The surface covered by the nanobody was a mostly helical patch of the Mu-like prophage protein gp16 from Treponema. It combined exposed aliphatic side chains with several acidic residues and a lysine. All structures and outcomes described here are model-based predictions, and none has been tested experimentally.

Target sequence: MDKRSNRSRLISLIHAQKNSAGLDEETYRLIVSGATGKHSCSECSMKELKEIFSDLNSVLSKQGKECYSFYPRWENPSMCDAVTARAKKLLGKDWKKRLDLFAKSRFKKDSYTKCDNNELKSVMAFLSKIDRKERVAK

Starting nanobody sequence: DVQLVESGGGLVQPGGSLRLSCAASESDISTLIIAWYRQGPGEQRELVAVITTADRPGYADSVKGRFTISRDNAKNMVYLLMSNLRPEDTAVYYCNRNRRSPWGQGTQVTVSS

Modelled complex:
Amino acid sequence: MDKRSNRSRLISLIHAQKNSAGLDEETYRLIVSGATGKHSCSECSMKELKEIFSDLNSVLSKQGKECYSFYPRWENPSMCDAVTARAKKLLGKDWKKRLDLFAKSRFKKDSYTKCDNNELKSVMAFLSKIDRKERVAK
Amino acid sequence: DVQLVESGGGLVQPGGSLRLSCAASESDISTLIIAWYRQGPGEQRELVAVITTADRPGYADSVKGRFTISRDNAKNMVYLLMSNLRPEDTAVYYCNRNRRSPWGQGTQVTVSS
Repeated sequence: MDKRSNRSRLISLIHAQKNSAGLDEETYRLIVSGATGKHSCSECSMKELKEIFSDLNSVLSKQGKECYSFYPRWENPSMCDAVTARAKKLLGKDWKKRLDLFAKSRFKKDSYTKCDNNELKSVMAFLSKIDRKERVAK
Repeated sequence: DVQLVESGGGLVQPGGSLRLSCAASESDISTLIIAWYRQGPGEQRELVAVITTADRPGYADSVKGRFTISRDNAKNMVYLLMSNLRPEDTAVYYCNRNRRSPWGQGTQVTVSS
């Protein structure tokens, strides 16, 4: 399991983008400075890092190369906990497998725990549909 | 291969302005990161400005606020507008893709009273 923070994971992706784009260190630093006014990613806010990430994906796309995706670990841990608790009650022992299949099918993610807040709202809506069907069937 | 040709250099007084041009042939400049470098007598090439394919510019501290890099994809050109020029800006200026050979001939900029 990757234990790095979302910030550290995004910085790592930005460095991978730099290498894939073939940027030397000096040019890369001017790109960061131009986007943020700062000399390195370690000085940048998450907002600034996301701007750099978007800019470098644009560079890669123009080079005909595969772009990178950033999937932050839960933006709202209480939302993920709420999904987990409800799924355990509604879906029984296969609850995680069923949630992970939904996330993979709908969002191409290996696990619902990798979903962002908007995606977790979709997972909760899925659980709500199941809950309604079970109540009506009685 | 990408061939980049620099032009627009000349003699200018301190405080003056000059616009350098970088023309591309055999490549679509919109797909390239283009940078301007300069080299004074007996010095190493110094990166002064870069423009990404998203048209986001970056500048070395020595020229920030005085130089403006821009791209015109319709004309297949990149420009360096140099304002408030100083004697220390005197150099041969080159445009290039991330320090890749071959380099062009460059264009001489001389700032002198």

Residues were numbered sequentially along each chain, without an antibody numbering scheme. In the starting design, which served as the initial lead, binder Ile33, Leu47, Val50 and Thr52 covered the target's Leu23, Leu30, Ile31 and Val59. Binder Arg56 formed a salt bridge with target Asp55, and binder Arg99 paired with target Asp24 and Glu26.

Trial 1 put histidine in place of Ala54 and asparagine in place of Arg56, both in CDR2. Ala54 had grazed target Asp55 and Ser58, while Arg56 had lain against target Gly34 and Ala35 and paired with Asp55. The mutations were predicted to hurt binding, and the starting design was kept. His54 hydrogen-bonded to target Asp55, but Asn56 touched only Ala35. The new hydrogen bond may have been a poor exchange for the salt bridge.

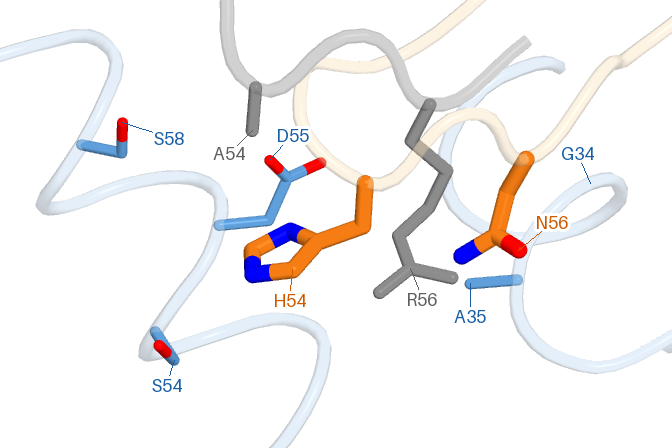
Binder mutations Ala54 to histidine and Arg56 to asparagine near target Gly34, Ala35, Asp55 and Ser58, with old side chains gray, new ones orange and target residues blue. The close-ups each come from a single predicted structure, whose polar contacts are dashed; the text counts only contacts that most of the models share.

Trial 2 tested leucine in place of Thr31, a CDR1 residue that had only brushed target Lys62. The predicted effect was favorable for binding, and this variant became the current lead. Leu31 packed against that lysine, and binder Thr53 gained a hydrogen bond to the backbone of target Val59. The longer side chain probably reached the lysine's aliphatic stem more easily.

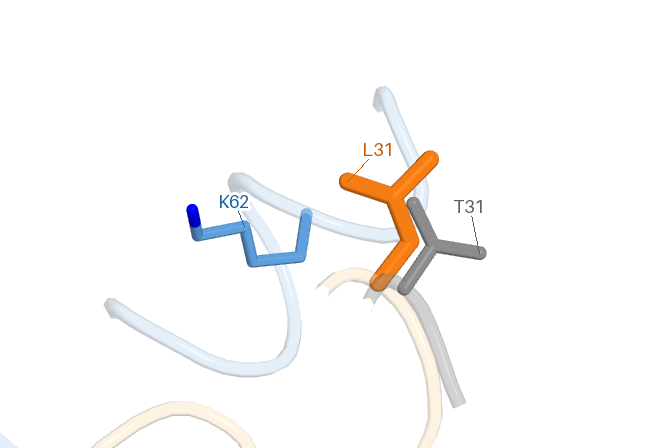
Binder Thr31 changed to leucine beside target Lys62.

Trial 3 placed alanine in place of Gly58 in CDR2, where there had been only marginal contact with target Leu30 and Gly34. Introducing it brought a decline in predicted binding, and it was set aside. The added methyl group rested on target Leu30, but binder Thr53 lost its hydrogen bonds to target Ser58 and Val59, and binder Arg56 no longer packed against Asp55. Those losses may have outweighed the new contact.

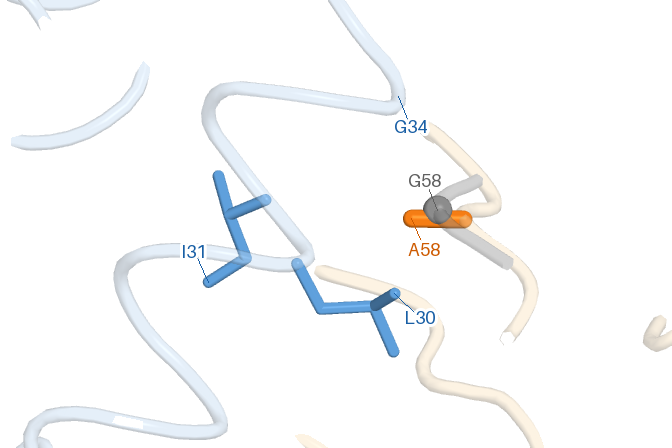
Binder Gly58 changed to alanine near target Leu30, Ile31 and Gly34.

Trial 4 combined aspartate in place of Thr53 with histidine in place of Arg56. Thr53 had hydrogen-bonded to target Ser58 and the Val59 backbone and touched Lys62, and Arg56 had paired with target Asp55. The likely effect, as modelled, was much weaker binding, and no reliable bound arrangement emerged. Adding a negative charge and removing a positive one near an acidic site may both have contributed.

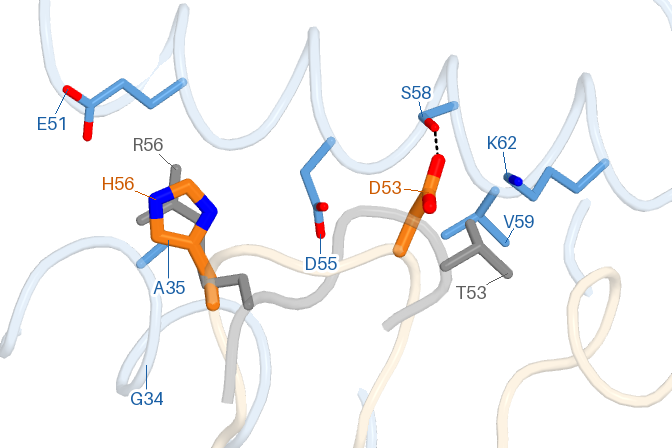
Binder Thr53 changed to aspartate and Arg56 to histidine near target Glu51, Asp55, Ser58, Val59 and Lys62.

Trial 5 paired alanine in place of Gly58 with lysine in place of Asn98 in CDR3. Gly58 had skimmed target Leu30 and Gly34. Asn98 had packed on target Leu23 and hydrogen-bonded to Thr27 and the backbone of Gly22 and Asp24. The pair was predicted to help binding, and both mutations entered the current lead. Ala58 touched target Leu30, while Lys98 only grazed Gly22 and Asp24. Binder Val50, Thr52 and Ala54 gained packing on target Thr27, Val59 and Ser58, respectively, although other contacts were lost. Since Ala58 alone had been unfavorable, the gain appeared to need Lys98, whose own sparse contacts did not explain it.

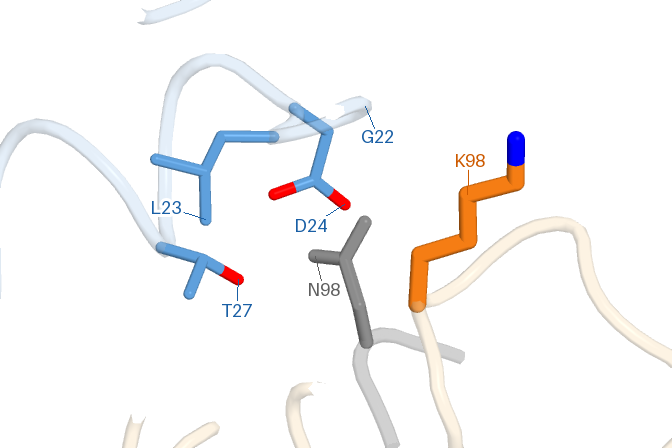
Binder Asn98 changed to lysine near target Gly22, Leu23, Asp24 and Thr27.

Trial 6 examined methionine in place of Arg99, which had formed a salt bridge with target Glu26 and a backbone hydrogen bond with Asp24. The computed effect was strongly unfavorable for binding, and the nanobody could not be placed with confidence. Methionine is long and flexible but uncharged, so this acidic edge probably needed the positive charge.

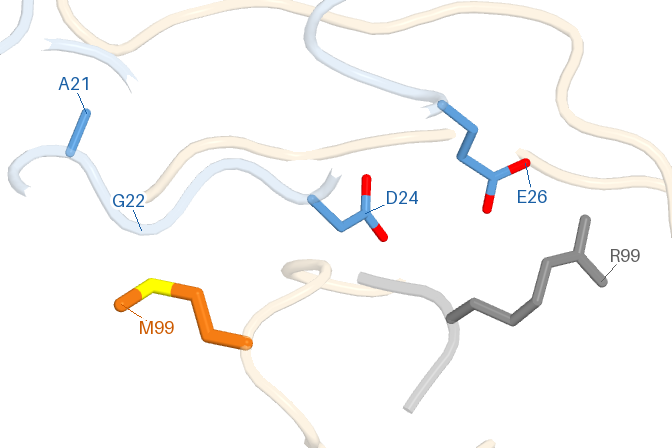
Binder Arg99 changed to methionine, overlaid on the earlier design's pose near target Asp24 and Glu26.

Trial 7 used tryptophan in place of Ile33, the CDR1 residue lying against target Leu23 and Val59. Introducing it produced a large decline in predicted binding. Trp33 touched the same residues, but binder Ala54 lost contact with target Ser58, and binder Arg99 lost its backbone hydrogen bond to target Asp24. The bulky ring may have disturbed the fit elsewhere.

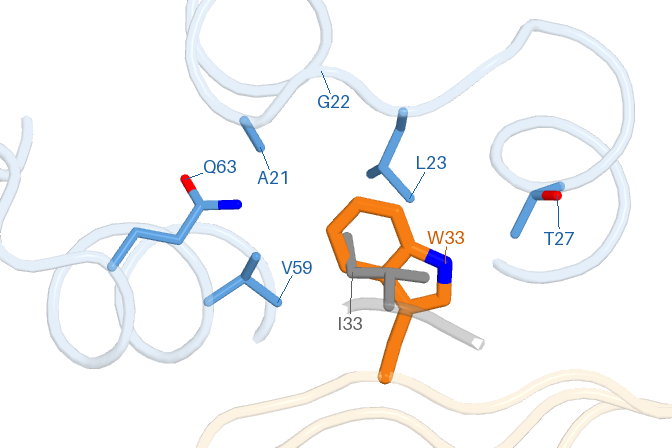
Binder Ile33 changed to tryptophan near target Leu23, Thr27 and Val59.

Trial 8 put phenylalanine in place of Val50 and tyrosine in place of Lys98. Val50 had packed on target Thr27 and Leu30, and Lys98 had lightly touched target Gly22 and Asp24. Binding was expected to become much weaker, and the modelled complex was too uncertain to interpret. Either ring could have crowded the interface.

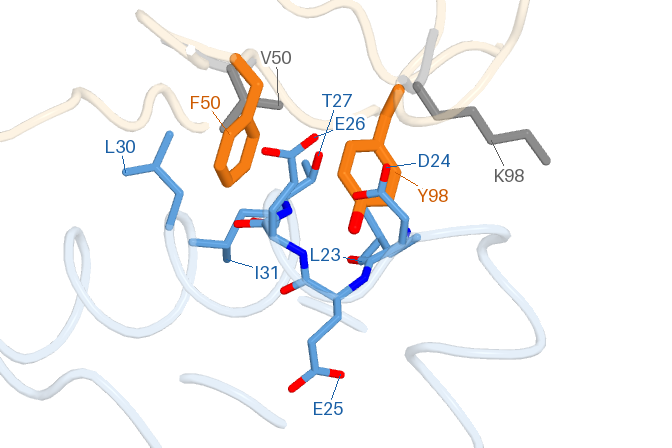
Binder Val50 changed to phenylalanine and Lys98 to tyrosine, overlaid on the earlier design's pose near target Asp24, Thr27 and Leu30.

Trial 9 tested phenylalanine in place of Ile33, which had spanned target Leu23 and Val59. The mutation was predicted to hurt binding severely. Phe33 kept the contact with Leu23 but lost Val59. Together with the tryptophan result, this suggested that a flat ring fitted the site less well than a branched aliphatic side chain.

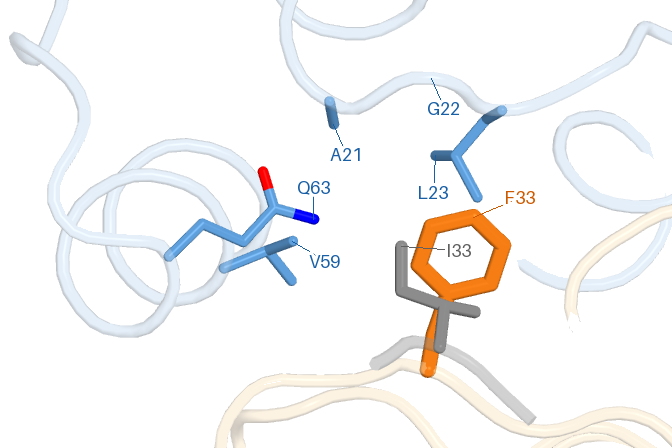
Binder Ile33 changed to phenylalanine near target Leu23, Val59 and Gln63.

Trial 10 combined arginine in place of Leu31 with asparagine in place of Lys98. In the current lead, Leu31 had only skimmed target Lys62 and Gln63, and Lys98 had skimmed target Gly22 and Asp24. The predicted effect was unfavorable for binding. Arg31 remained peripheral, and Asn98 recovered its original hydrogen bonds, while binder Arg99 lost its backbone bond to target Asp24. The richer contacts at position 98 thus did not account for the outcome, though losing a positive charge near target Asp24 might have.

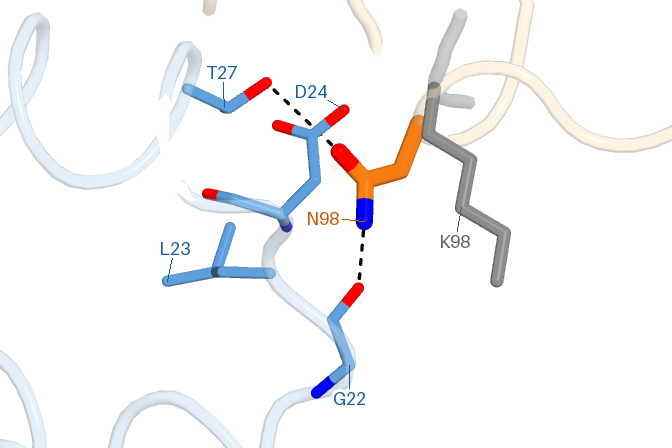
Binder Lys98 changed to asparagine near target Gly22, Leu23, Asp24 and Thr27.

Trial 11 placed proline in place of Ser30 and leucine in place of Arg56. Ser30 had made glancing contact with target Lys62, and Arg56 had paired with target Asp55. Introducing both led to a steep decline in predicted binding, with no dependable pose. Leucine could not supply the salt bridge, and proline may also have constrained CDR1.

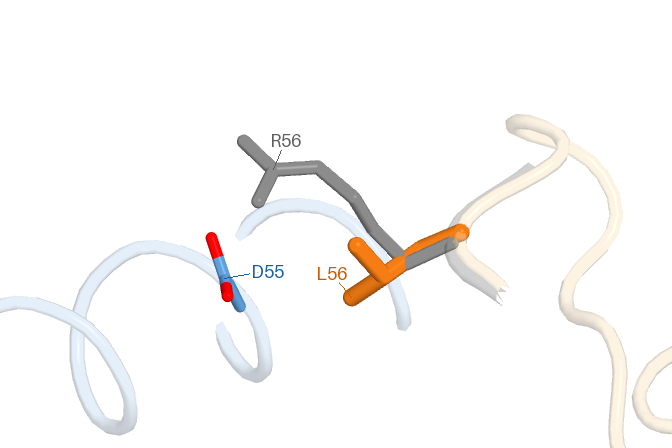
Binder Arg56 changed to leucine, overlaid on the earlier design's pose beside target Asp55.

Trial 12 used histidine in place of Ser30, which had grazed target Lys62, and methionine in place of Ile33, which had packed on target Leu23 and Val59. The modelled effect was much weaker binding. His30 stayed marginal, while Met33 kept target Leu23 but exchanged Val59 for Thr27 and Ile31. Binder Thr53 gained hydrogen bonds, but binder Val50, Thr52 and Ala54 each lost a contact. The flexible methionine may have shifted the packing, although its part was not isolated.

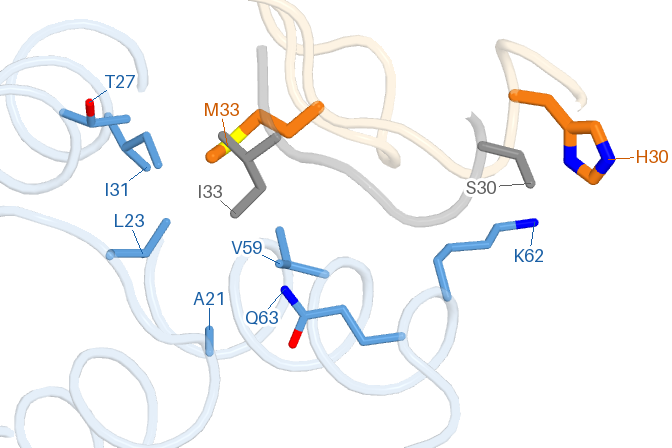
Binder Ile33 changed to methionine and Ser30 to histidine near target Leu23, Thr27, Ile31, Val59 and Lys62.

Trial 13 paired arginine in place of Leu31 with leucine in place of Val50. Leu31 had brushed target Lys62 and Gln63, and Val50 had rested on target Thr27 and Leu30. The mutations were predicted to help binding, and both were carried into the current lead. Leu50 extended the packing to target Ile31. Arg31 lay along target Lys62 and hydrogen-bonded to its backbone despite their like charges. Binder Thr53 gained hydrogen bonds to target Ser58, while binder Ile33 lost contact with Leu23. Fuller coverage of the hydrophobic patch was a plausible cause, but neither mutation was tested alone.

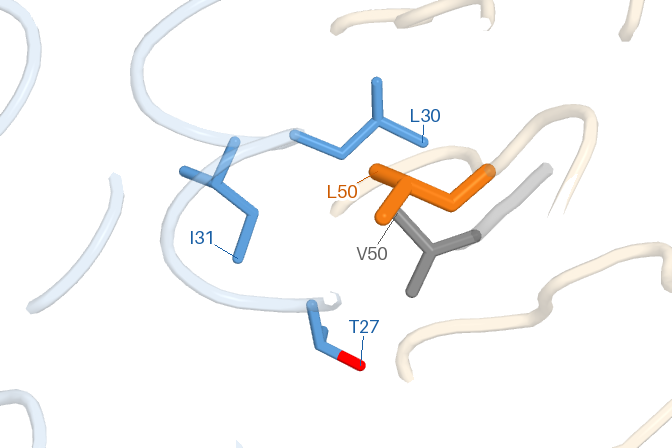
Binder Val50 changed to leucine near target Thr27, Leu30 and Ile31.

Trial 14 put phenylalanine in place of Arg31 and lysine in place of Arg56. Arg31 had engaged target Lys62, and Arg56 had bridged target Glu51 and Asp55 while touching Ala35. The computed effect was unfavorable for binding. Lys56 kept both salt bridges but lost target Ala35, Phe31 packed on target Lys62 without the hydrogen bond, and binder Thr53 lost its hold on target Val59. Keeping the charge at position 56 was apparently insufficient in this combination.

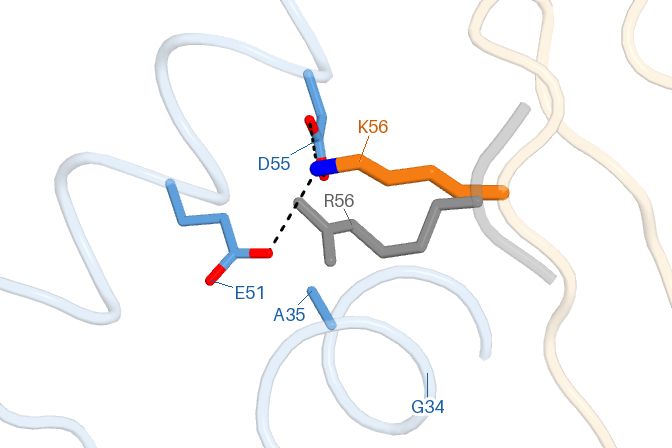
Binder Arg56 changed to lysine near target Gly34, Ala35, Glu51 and Asp55.

Trial 15 tested phenylalanine in place of Ile33 on the current lead, where the isoleucine packed only against target Val59. Introducing it caused a large decline in predicted binding, and the nanobody's position became uncertain. The poor tolerance of a ring here therefore seemed to persist across backgrounds.

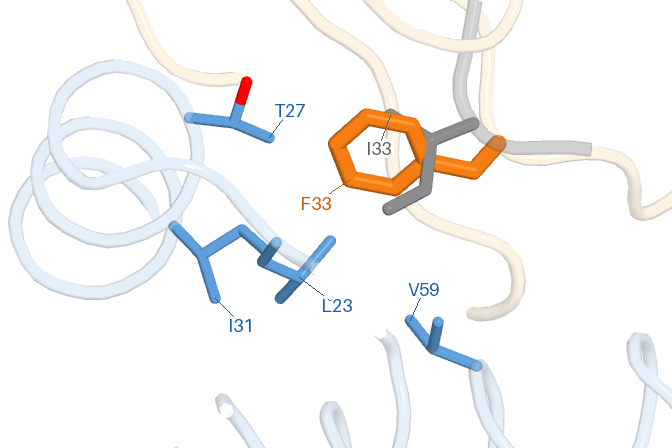
Binder Ile33 changed to phenylalanine near target Leu23, Thr27, Ile31 and Val59.

Trial 16 combined alanine in place of Ser30, at the fringe of target Lys62, with serine in place of Arg56, the partner of target Glu51 and Asp55. Binding was expected to become far weaker, and no trustworthy complex was obtained. Serine lacks the reach and charge to pair with those acids, which made it the more plausible, though unproven, cause.

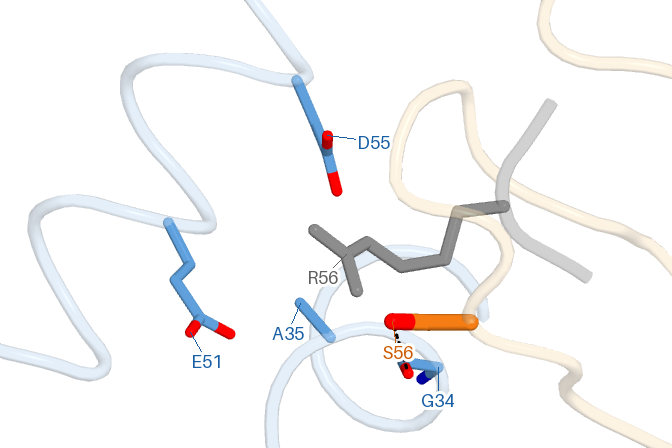
Binder Arg56 changed to serine near target Gly34, Ala35, Glu51 and Asp55.

Trial 17 examined glutamine in place of Thr53. The threonine had hydrogen-bonded to target Ser58 and the backbone of Ser58 and Val59, and had packed on Val59 and Lys62. The mutation was predicted to hurt binding greatly. Gln53 kept the packing but none of the hydrogen bonds. Binder Arg31 also stopped packing on target Lys62, and binder Arg56 lost its salt bridge to target Glu51. The site appeared to need a hydroxyl held close to the binder's backbone.

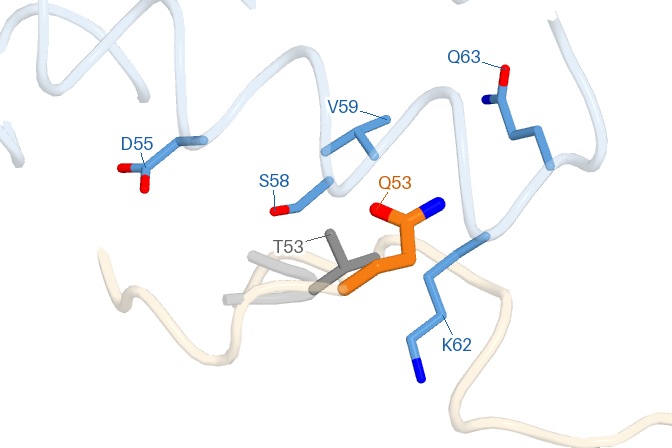
Binder Thr53 changed to glutamine near target Asp55, Ser58, Val59 and Lys62.

Trial 18 used proline in place of Thr53 and asparagine in place of Arg56, which had respectively hydrogen-bonded to target Ser58 and Val59 and paired with target Glu51 and Asp55. The predicted effect was highly unfavorable for binding, leaving no credible pose. Removing both the hydroxyl and the charge probably deprived CDR2 of its main polar anchors.

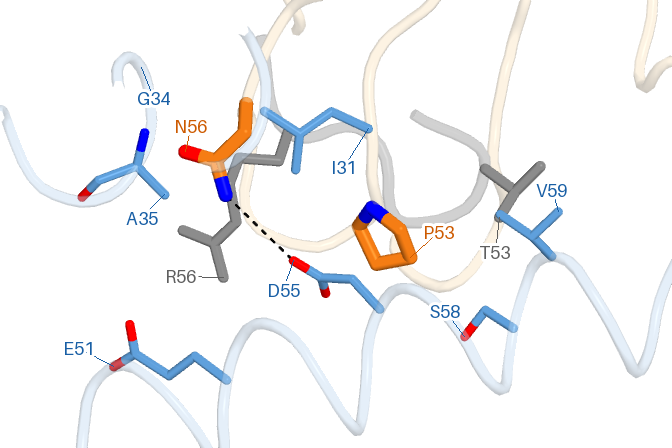
Binder Thr53 changed to proline and Arg56 to asparagine near target Glu51, Asp55, Ser58 and Val59.

The best design overall was that of trial 13, which differed from the start by Arg31, Leu50, Ala58 and Lys98. It was predicted to bind far better than the starting design, and its interface was modelled with confidence.

Final nanobody sequence: DVQLVESGGGLVQPGGSLRLSCAASESDISRLIIAWYRQGPGEQRELVALITTADRPAYADSVKGRFTISRDNAKNMVYLLMSNLRPEDTAVYYCNRKRRSPWGQGTQVTVSS

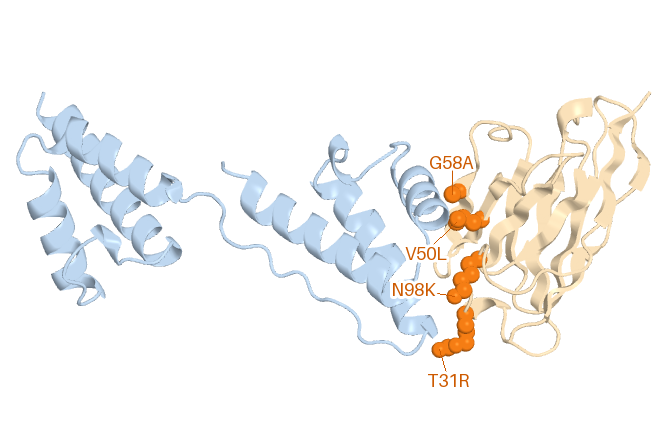
The whole final complex, with the target pale blue, the binder pale orange and the side chains that differ from the start shown as orange spheres.

The predictions favored an aliphatic center flanked by polar anchors. Binder Leu47, Leu50, Thr52 and Ala58 covered the target's Leu30 and Ile31 patch, and binder Ile33 met target Val59. Position 53 was best served by threonine, a short hydrogen-bonding side chain, against target Ser58 and Val59. Arginine was favored at binder position 56, facing target Glu51 and Asp55, and at 99, facing target Glu26, although every replacement at 56 came with a second mutation. A long side chain at binder position 31 suited target Lys62, while Ala58 and Lys98 were supported only as a pair. The predictions argued against aromatic rings at position 33 and possibly 50, against losing the hydroxyl at 53, and against removing the positive charge at 56 or 99.